# Designing a minibinder against a VapC family toxin

The target is a VapC family toxin of a type II toxin-antitoxin system, from Bacteria candidate phyla.

Target sequence: MGEIEVRILATLRKYHFVGVDTMGFIYHFEKNENYQPFTTVLFDSIESGAIKAVTSIITLLEVLVRPKKERNKHLVEEYKFLLQTFPNLEMVSLDEKTADIASSLRAEYNIKTGDAFQVASSILAGAKAFVTNEPSLKRIDRLDIIIMKEVLGI

Starting binder: MRERIRKFMERARSFQEAHVEHIEEMIREGASDEELFRQHKHFADILLRYLEGFLRQLEEELRRQQQ

Predicted starting complex, target first:
Amino acid sequence: MGEIEVRILATLRKYHFVGVDTMGFIYHFEKNENYQPFTTVLFDSIESGAIKAVTSIITLLEVLVRPKKERNKHLVEEYKFLLQTFPNLEMVSLDEKTADIASSLRAEYNIKTGDAFQVASSILAGAKAFVTNEPSLKRIDRLDIIIMKEVLGI
Amino acid sequence: MRERIRKFMERARSFQEAHVEHIEEMIREGASDEELFRQHKHFADILLRYLEGFLRQLEEELRRQQQ
């Protein structure tokens, strides 16, 4: 196991239950070369049960955009299957409680609506950290923010 | 448990139906045997991996209910 992979695993194991931003899934599904070391460790850990994960239903919206633009029906159904059946992953719907928390996050931190719902979903589910690649979210003090590129040193 | 099994099977059915449509389209467009095999292998690998993962989740649920 490489030094970077050990660092990633050590970071994730502190929390046992994490929220995962849309970009974590996109980098994983599209096998992004720069983030693959992080997403491989992350999703292997979720699949094995070493950690639990939560994401917003917004993740489903966003991962399907490119396959739908490309009219790739089989990939659309593949991504739906992966997200809806991934072991130890909870997908949180948007409801009144989530919107209330998201509005407070937007009011306090001036973040985008999608980011607010992702973070709100993680807070509502009881996640202890939120994995993202958006540095502006680090100011949120409701839970720990893990920035993928910072852990990777890129 | 009952609802988790129903939901998983429903989503697996949708995934399989989309796979069938894709294979039939590939045949109509003249795909080679190798191309058809590779696509079917991709589908099967995903389905088997996720069926196994789901079984593990159900086994863990049963253990928790017995405590």
């Amino acid at each position: 196991m490489g030094e970077i992979e050990v660092r990633i695993l050590a970071t994730l194991r502190k929390y046992h239950f994490v929220g995962v931003d849309t970009m974590g899934f996109i980098y994983h599904f599209e096998k992004n070369e720069n983030y693959q070391p992080f997403t491989t460790v992350l999703f292997d850990s979720i699949e094995s049960g070493a950690i639990k994960a939560v994401t917003s239903i917004i993740t489903l919206l966003e991962v399907l955009v490119r396959p739908k633009k490309e009219r790739n029906k089989h990939l659309v159904e593949e991504y739906k299957f992966l997200l809806q059946t991934f072991p130890n992953l909870e997908m949180v719907s948007l409801d009144e409680k989530t919107a209330d928390i998201a509005s407070s996050l937007r009011a306090e931190y001036n973040i985008k609506t999608g980011d607010a719902f992702q973070v709100a979903s993680s807070i509502l589910a009881g996640a202890k950290a939120f994995v993202t690649n958006e540095p502006s979210l680090k100011r949120i003090d409701r839970l720990d923010i893990i920035i993928m590129k910072e852990v990777l040193g890129i | 448990m009952r609802e988790r099994i129903r939901k998983f099977m429903e989503r697996a059915r949708s995934f399989q139906e989309a796979h069938v449509e894709h294979i039939e389209e590939m045949i109509r467009e003249g795909a080679s045997d190798e191309e058809l095999f590779r696509q079917h292998k991709h589908f099967a690998d995903i389905l088997l991996r996720y069926l196994e993962g789901f079984l593990r989740q159900l086994e863990e649920e049963l253990r928790r209910q017995q405590q």

All structures here are computer models, and the effects on binding are predicted from them, not measured.

## 1. F15->W

Binder F15 rests against target E78 and F81. What does a larger ring do here?

Prediction: The mutant ranks about level with the starting design, which remains the parent, the design to beat. W15 also reaches target E77, and binder A12 meets F81, but binder I46 loses E78 and F81. These changes may cancel out.

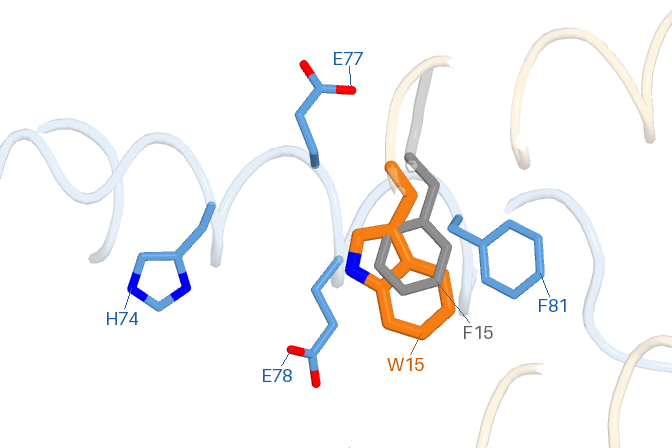
F15->W beside target H74, E77, E78 and F81, with the old side chain gray, the new one orange and target residues blue. Only one of the repeated predictions is pictured each time, with dashes for its possible hydrogen bonds; a bond that most other predictions lack is treated as absent in the text.

## 2. F8->R/I46->V

Binder F8 touches target F81 and T85, while binder I46 touches E78 and F81. How do arginine and valine compare?

Prediction: Affinity is expected to fall, and the parent stays. The mutant cannot be placed reliably on the target. Lost hydrophobic cover around F81 is a plausible cause, but either substitution could be responsible.

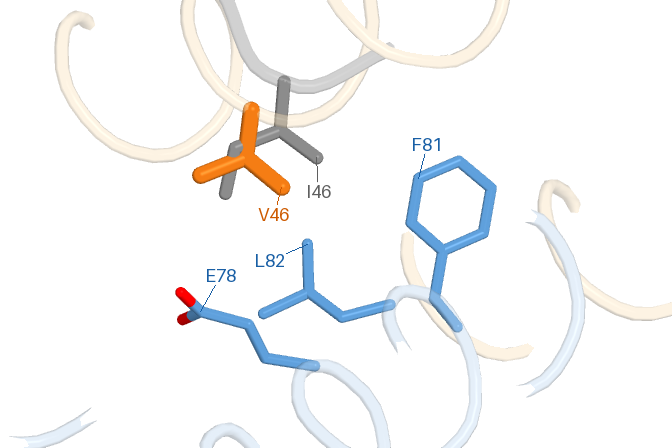
I46->V with target E78, F81 and L82.

## 3. F15->Y/Q16->Y

Binder F15 contacts target E78 and F81; its neighbour Q16 has no lasting contact. What if both become tyrosine?

Prediction: This mutant comes out ahead and becomes the parent. Y15 keeps both contacts, adds target E77 and hydrogen-bonds to E78, while Y16 stays off the interface. The hydroxyl on Y15 may suit this acidic patch, though the pair cannot show which substitution matters.

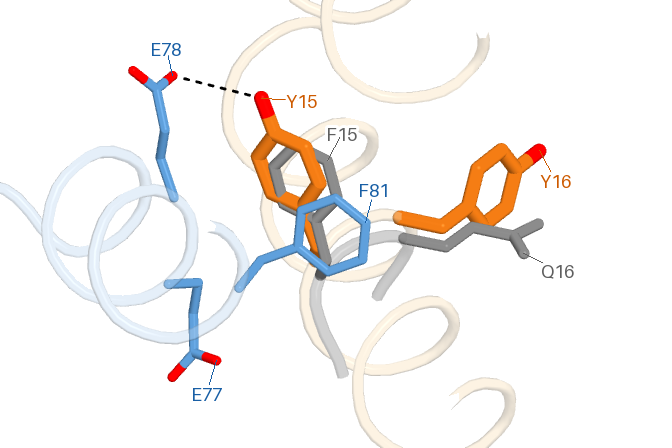
F15->Y/Q16->Y with target E77, E78 and F81.

## 4. R38->E

Binder R38 makes no consistent contact with the target. Does reversing its charge matter?

Prediction: The ranking hardly moves, so the parent is kept. E38 also finds no partner, which probably explains the indifference.

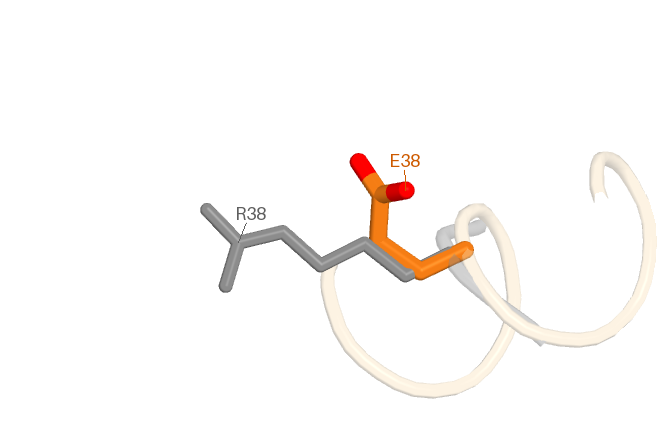
R38->E, with no target residue near enough to draw.

## 5. A18->K/H22->Y

Binder A18 sits against target E77, and binder H22 against target H74. What happens with larger side chains at both?

Prediction: The mutant is expected to be a weaker binder and is set aside. K18 and Y22 keep the same partners, and binder Y50 gains target P87, so the contacts do not explain the decline.

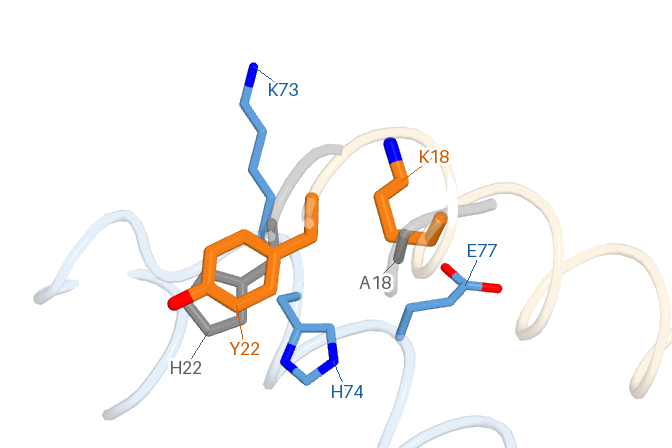
A18->K/H22->Y with target K73, H74 and E77.

## 6. R11->E/A12->I/E21->K

Binder R11 lies against target Q84 and T85, hydrogen-bonding to Q84. Binder A12 and E21 only graze target F81 and K73, respectively. How do two charge reversals and added bulk fare?

Prediction: The mutant ranks far lower and is dropped. No dependable binding arrangement emerges. I12 might crowd F81, K21 might repel K73, or E11 might suit its site poorly; these possibilities cannot be separated.

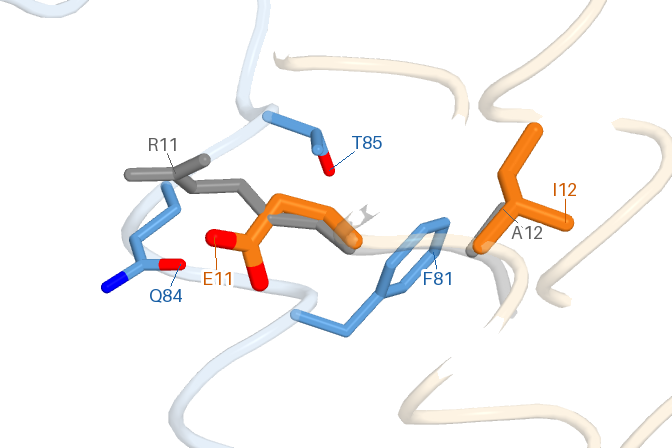
R11->E/A12->I with target F81, Q84 and T85.

## 7. F8->L/A18->L/H22->T

Along the binder's first helix, F8 meets target F81 and T85, A18 meets E77, and H22 meets H74. What follows from changing all three?

Prediction: Together they are expected to reduce affinity greatly, and the parent stands. The modelled complex is too uncertain to reveal new contacts or single out a cause.

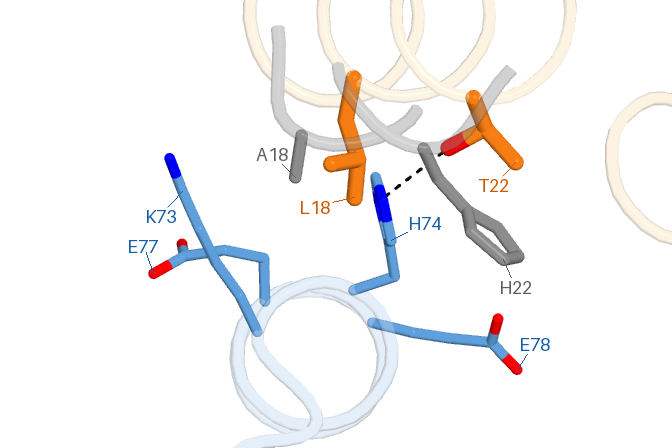
A18->L/H22->T with target K73, H74, E77 and E78.

## 8. R49->Y

On the binder's second helix, R49 forms salt bridges with target D44 and E47. How does tyrosine perform there?

Prediction: It comes out behind, so R49 stays. Y49 touches and hydrogen-bonds to E47, and binder R11 gains a hydrogen bond to the backbone of target Q84. These apparently do not make up for the lost charge pairing.

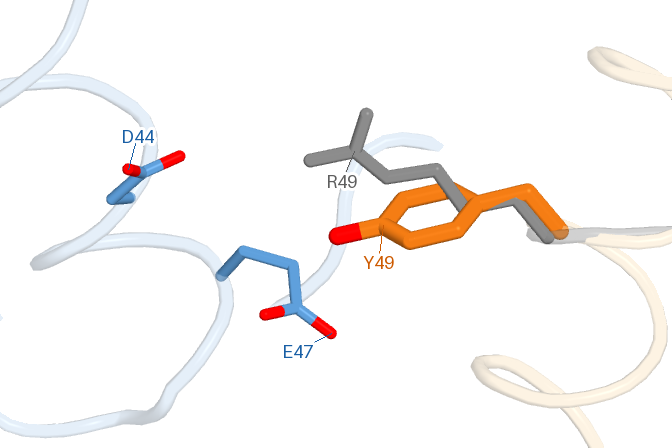
R49->Y with target D44 and E47.

## 9. R49->M

Besides pairing with target D44 and E47, binder R49 lays its long side chain against E47. What about similarly flexible methionine?

Prediction: Weaker binding is expected, and the parent is unchanged. M49 still touches E47 but cannot form salt bridges. Both neutral replacements suggest that positive charge matters here.

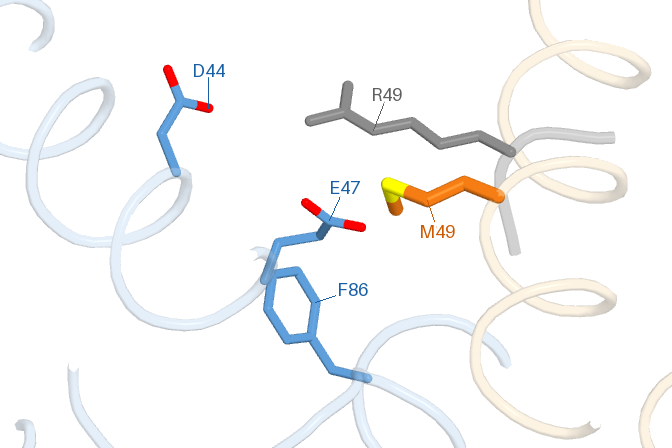
R49->M with target D44, E47 and F86.

## 10. Y15->L

Binder Y15 spans target E77, E78 and F81 and hydrogen-bonds to E78. What does an aliphatic side chain change?

Prediction: The mutant ranks lower, and Y15 is retained. L15 keeps E78 and F81 but loses E77 and the hydrogen bond. Binder L47 also loses F81, while binder A18 gains target H74. A broad ring probably fills this site better.

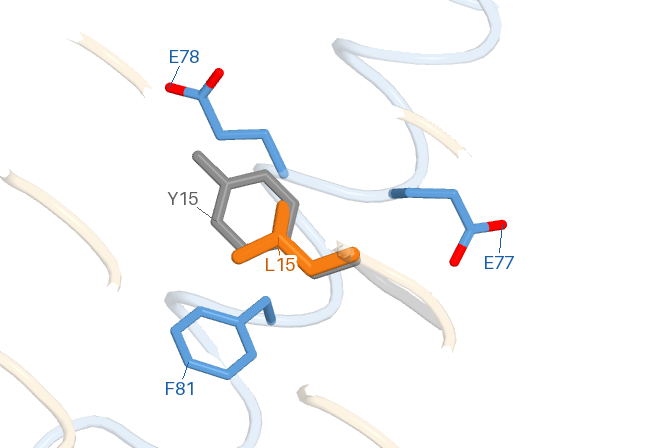
Y15->L with target E77, E78 and F81.

## 11. A18->L

Binder A18 contacts target E77. What does leucine do as the only substitution?

Prediction: The mutant falls far behind and is discarded, with no trustworthy placement on the target. A branched, nonpolar side chain may fit badly beside charged E77. This substitution alone could account for mutant 7.

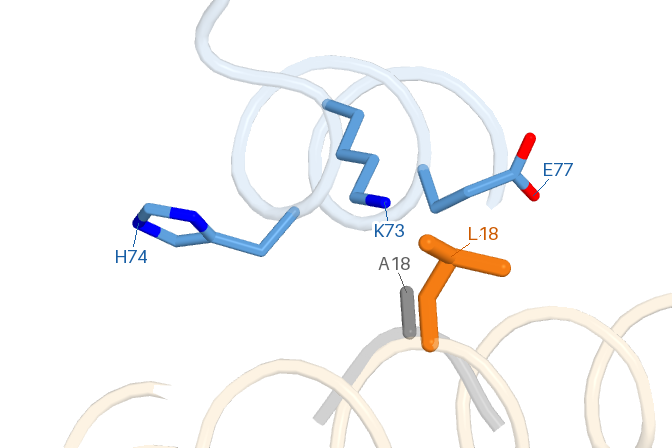
A18->L with target K73, H74 and E77.

## 12. A18->K/H22->Y/Y50->M

Binder A18 and H22 touch target E77 and H74, respectively, and binder Y50 covers target F81, L82, T85 and F86. How does the pair from mutant 5 behave alongside methionine at 50?

Prediction: This is expected to be a much stronger binder, and all three substitutions pass into the new parent. K18 and Y22 keep the same partners, while M50 holds the tyrosine's contacts and adds target P87.

Elsewhere, target F81 gains binder R11 and A12 but loses F8. The hydrogen bond from R11 shifts to the backbone of target Q84, and binder R49 loses its bridge to D44.

Only Y50->M separates this mutant from mutant 5, so it earns the credit in this background. Flexible methionine may settle into the largely hydrophobic patch better than a rigid ring.

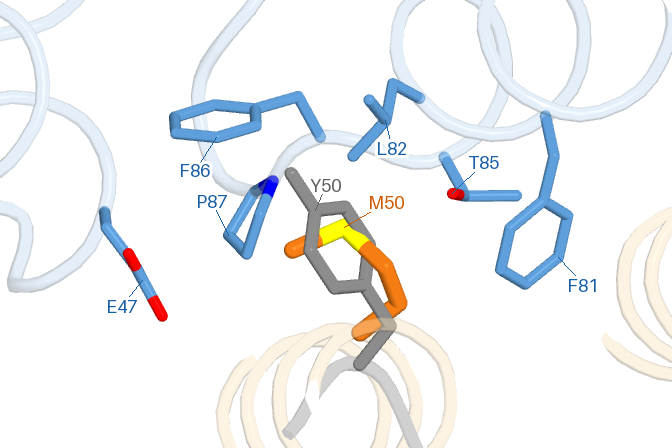
Y50->M with target E47, F81, L82, T85, F86 and P87.

## 13. I46->M/G53->M

Binder I46 now contacts target E78, F81 and L82, while binder G53 just brushes P87. What do two more methionines bring?

Prediction: A large drop in affinity is expected, so neither is kept. M53 reaches target E47, F86 and P87, but M46 loses F81 and binder M50 loses P87. Hydrogen bonds to target E77 and the E47 backbone vanish, while new contacts include a salt bridge from binder E25 to target K73. The added bulk may shift the binder, trading central fit for peripheral contacts, though neither substitution is tested alone.

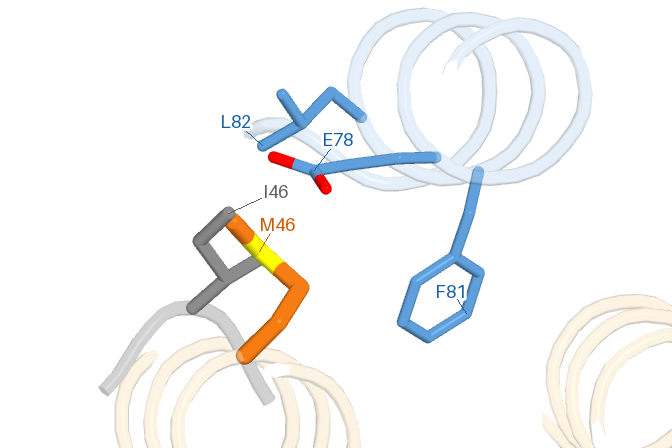
I46->M with target E78, F81 and L82.

## 14. R11->A

Binder R11 touches target F81, Q84 and T85 and hydrogen-bonds to the Q84 backbone. What does trimming it do?

Prediction: Expected affinity is essentially unchanged, and the parent keeps R11. A11 still meets F81 and Q84, suggesting that the hydrogen bond and the T85 contact add little.

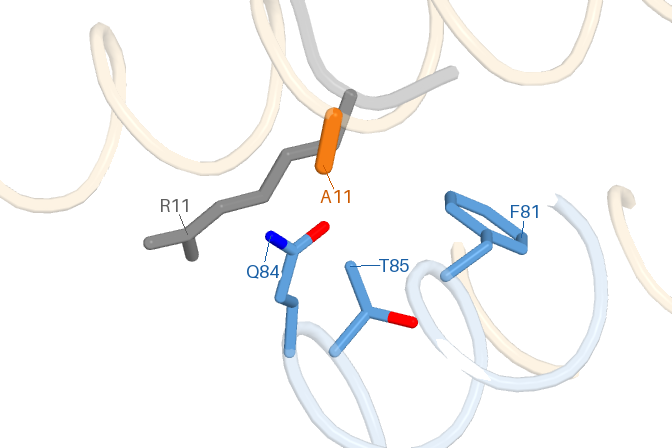
R11->A with target F81, Q84 and T85.

## 15. Y15->F

In this parent, binder Y15 touches target E77, E78 and F81 without a hydrogen bond. Does its hydroxyl matter?

Prediction: The two designs rank about equally, and Y15 stays. F15 loses E77 but retains E78 and F81. The ring seems to do most of the work, which cautions against crediting the hydroxyl for mutant 3.

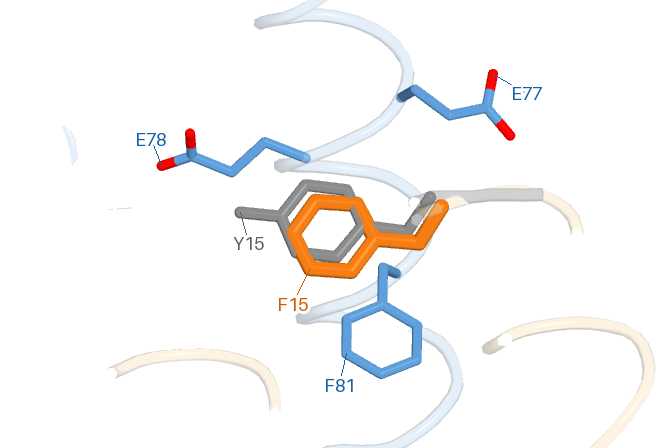
Y15->F with target E77, E78 and F81.

## 16. L47->I

Binder L47 leans on target F81. What is the effect of moving its branch point?

Prediction: The substitution is expected to enhance affinity and is carried forward. I47 has the same partner, so the contacts offer no explanation; a closer fit to the ring is one possibility.

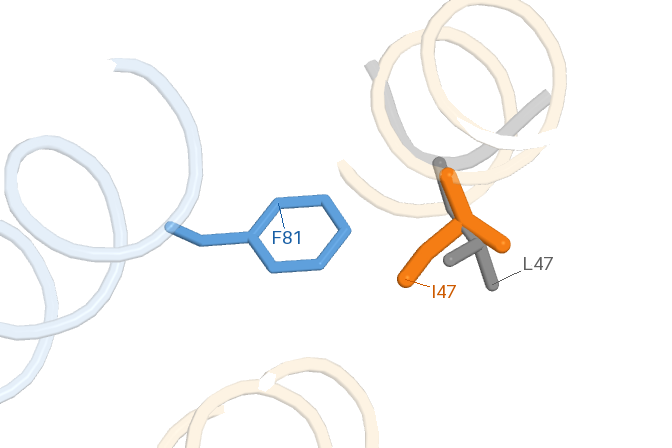
L47->I with target F81.

## The resulting design

Mutant 16 is the best overall and ranks far above the start in the prediction. It carries F15->Y/Q16->Y/A18->K/H22->Y/L47->I/Y50->M.

Final binder: MRERIRKFMERARSYYEKHVEYIEEMIREGASDEELFRQHKHFADIILRMLEGFLRQLEEELRRQQQ

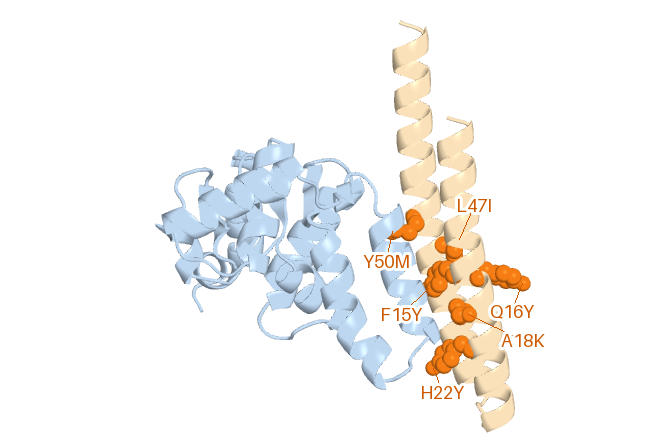
The final complex, with the target pale blue, the binder pale orange and side chains that differ from the start as orange spheres.

## What this target wants from a binder

The predictions favor a hydrophobic centre around target F81, extending to L82, T85, F86 and P87. Binder I46, I47 and M50 cover it, with isoleucine preferred to leucine at 47 and methionine to tyrosine at 50. Binder position 15 favors an aromatic ring across target E78 and F81.

Around this centre, the predictions favor arginine at binder position 49, near target E47. In the final model, binder F8 meets target T85, K18 meets K73 and E77, Y22 meets H74, and H42 hydrogen-bonds to E78, though their individual contributions are untested. Binder position 11 tolerates alanine, and position 38 a charge reversal.

The predictions argue against leucine at binder position 15 and especially 18, a neutral residue at 49, and the combination of methionines at 46 and 53, whose extra contacts come with a much lower expected affinity.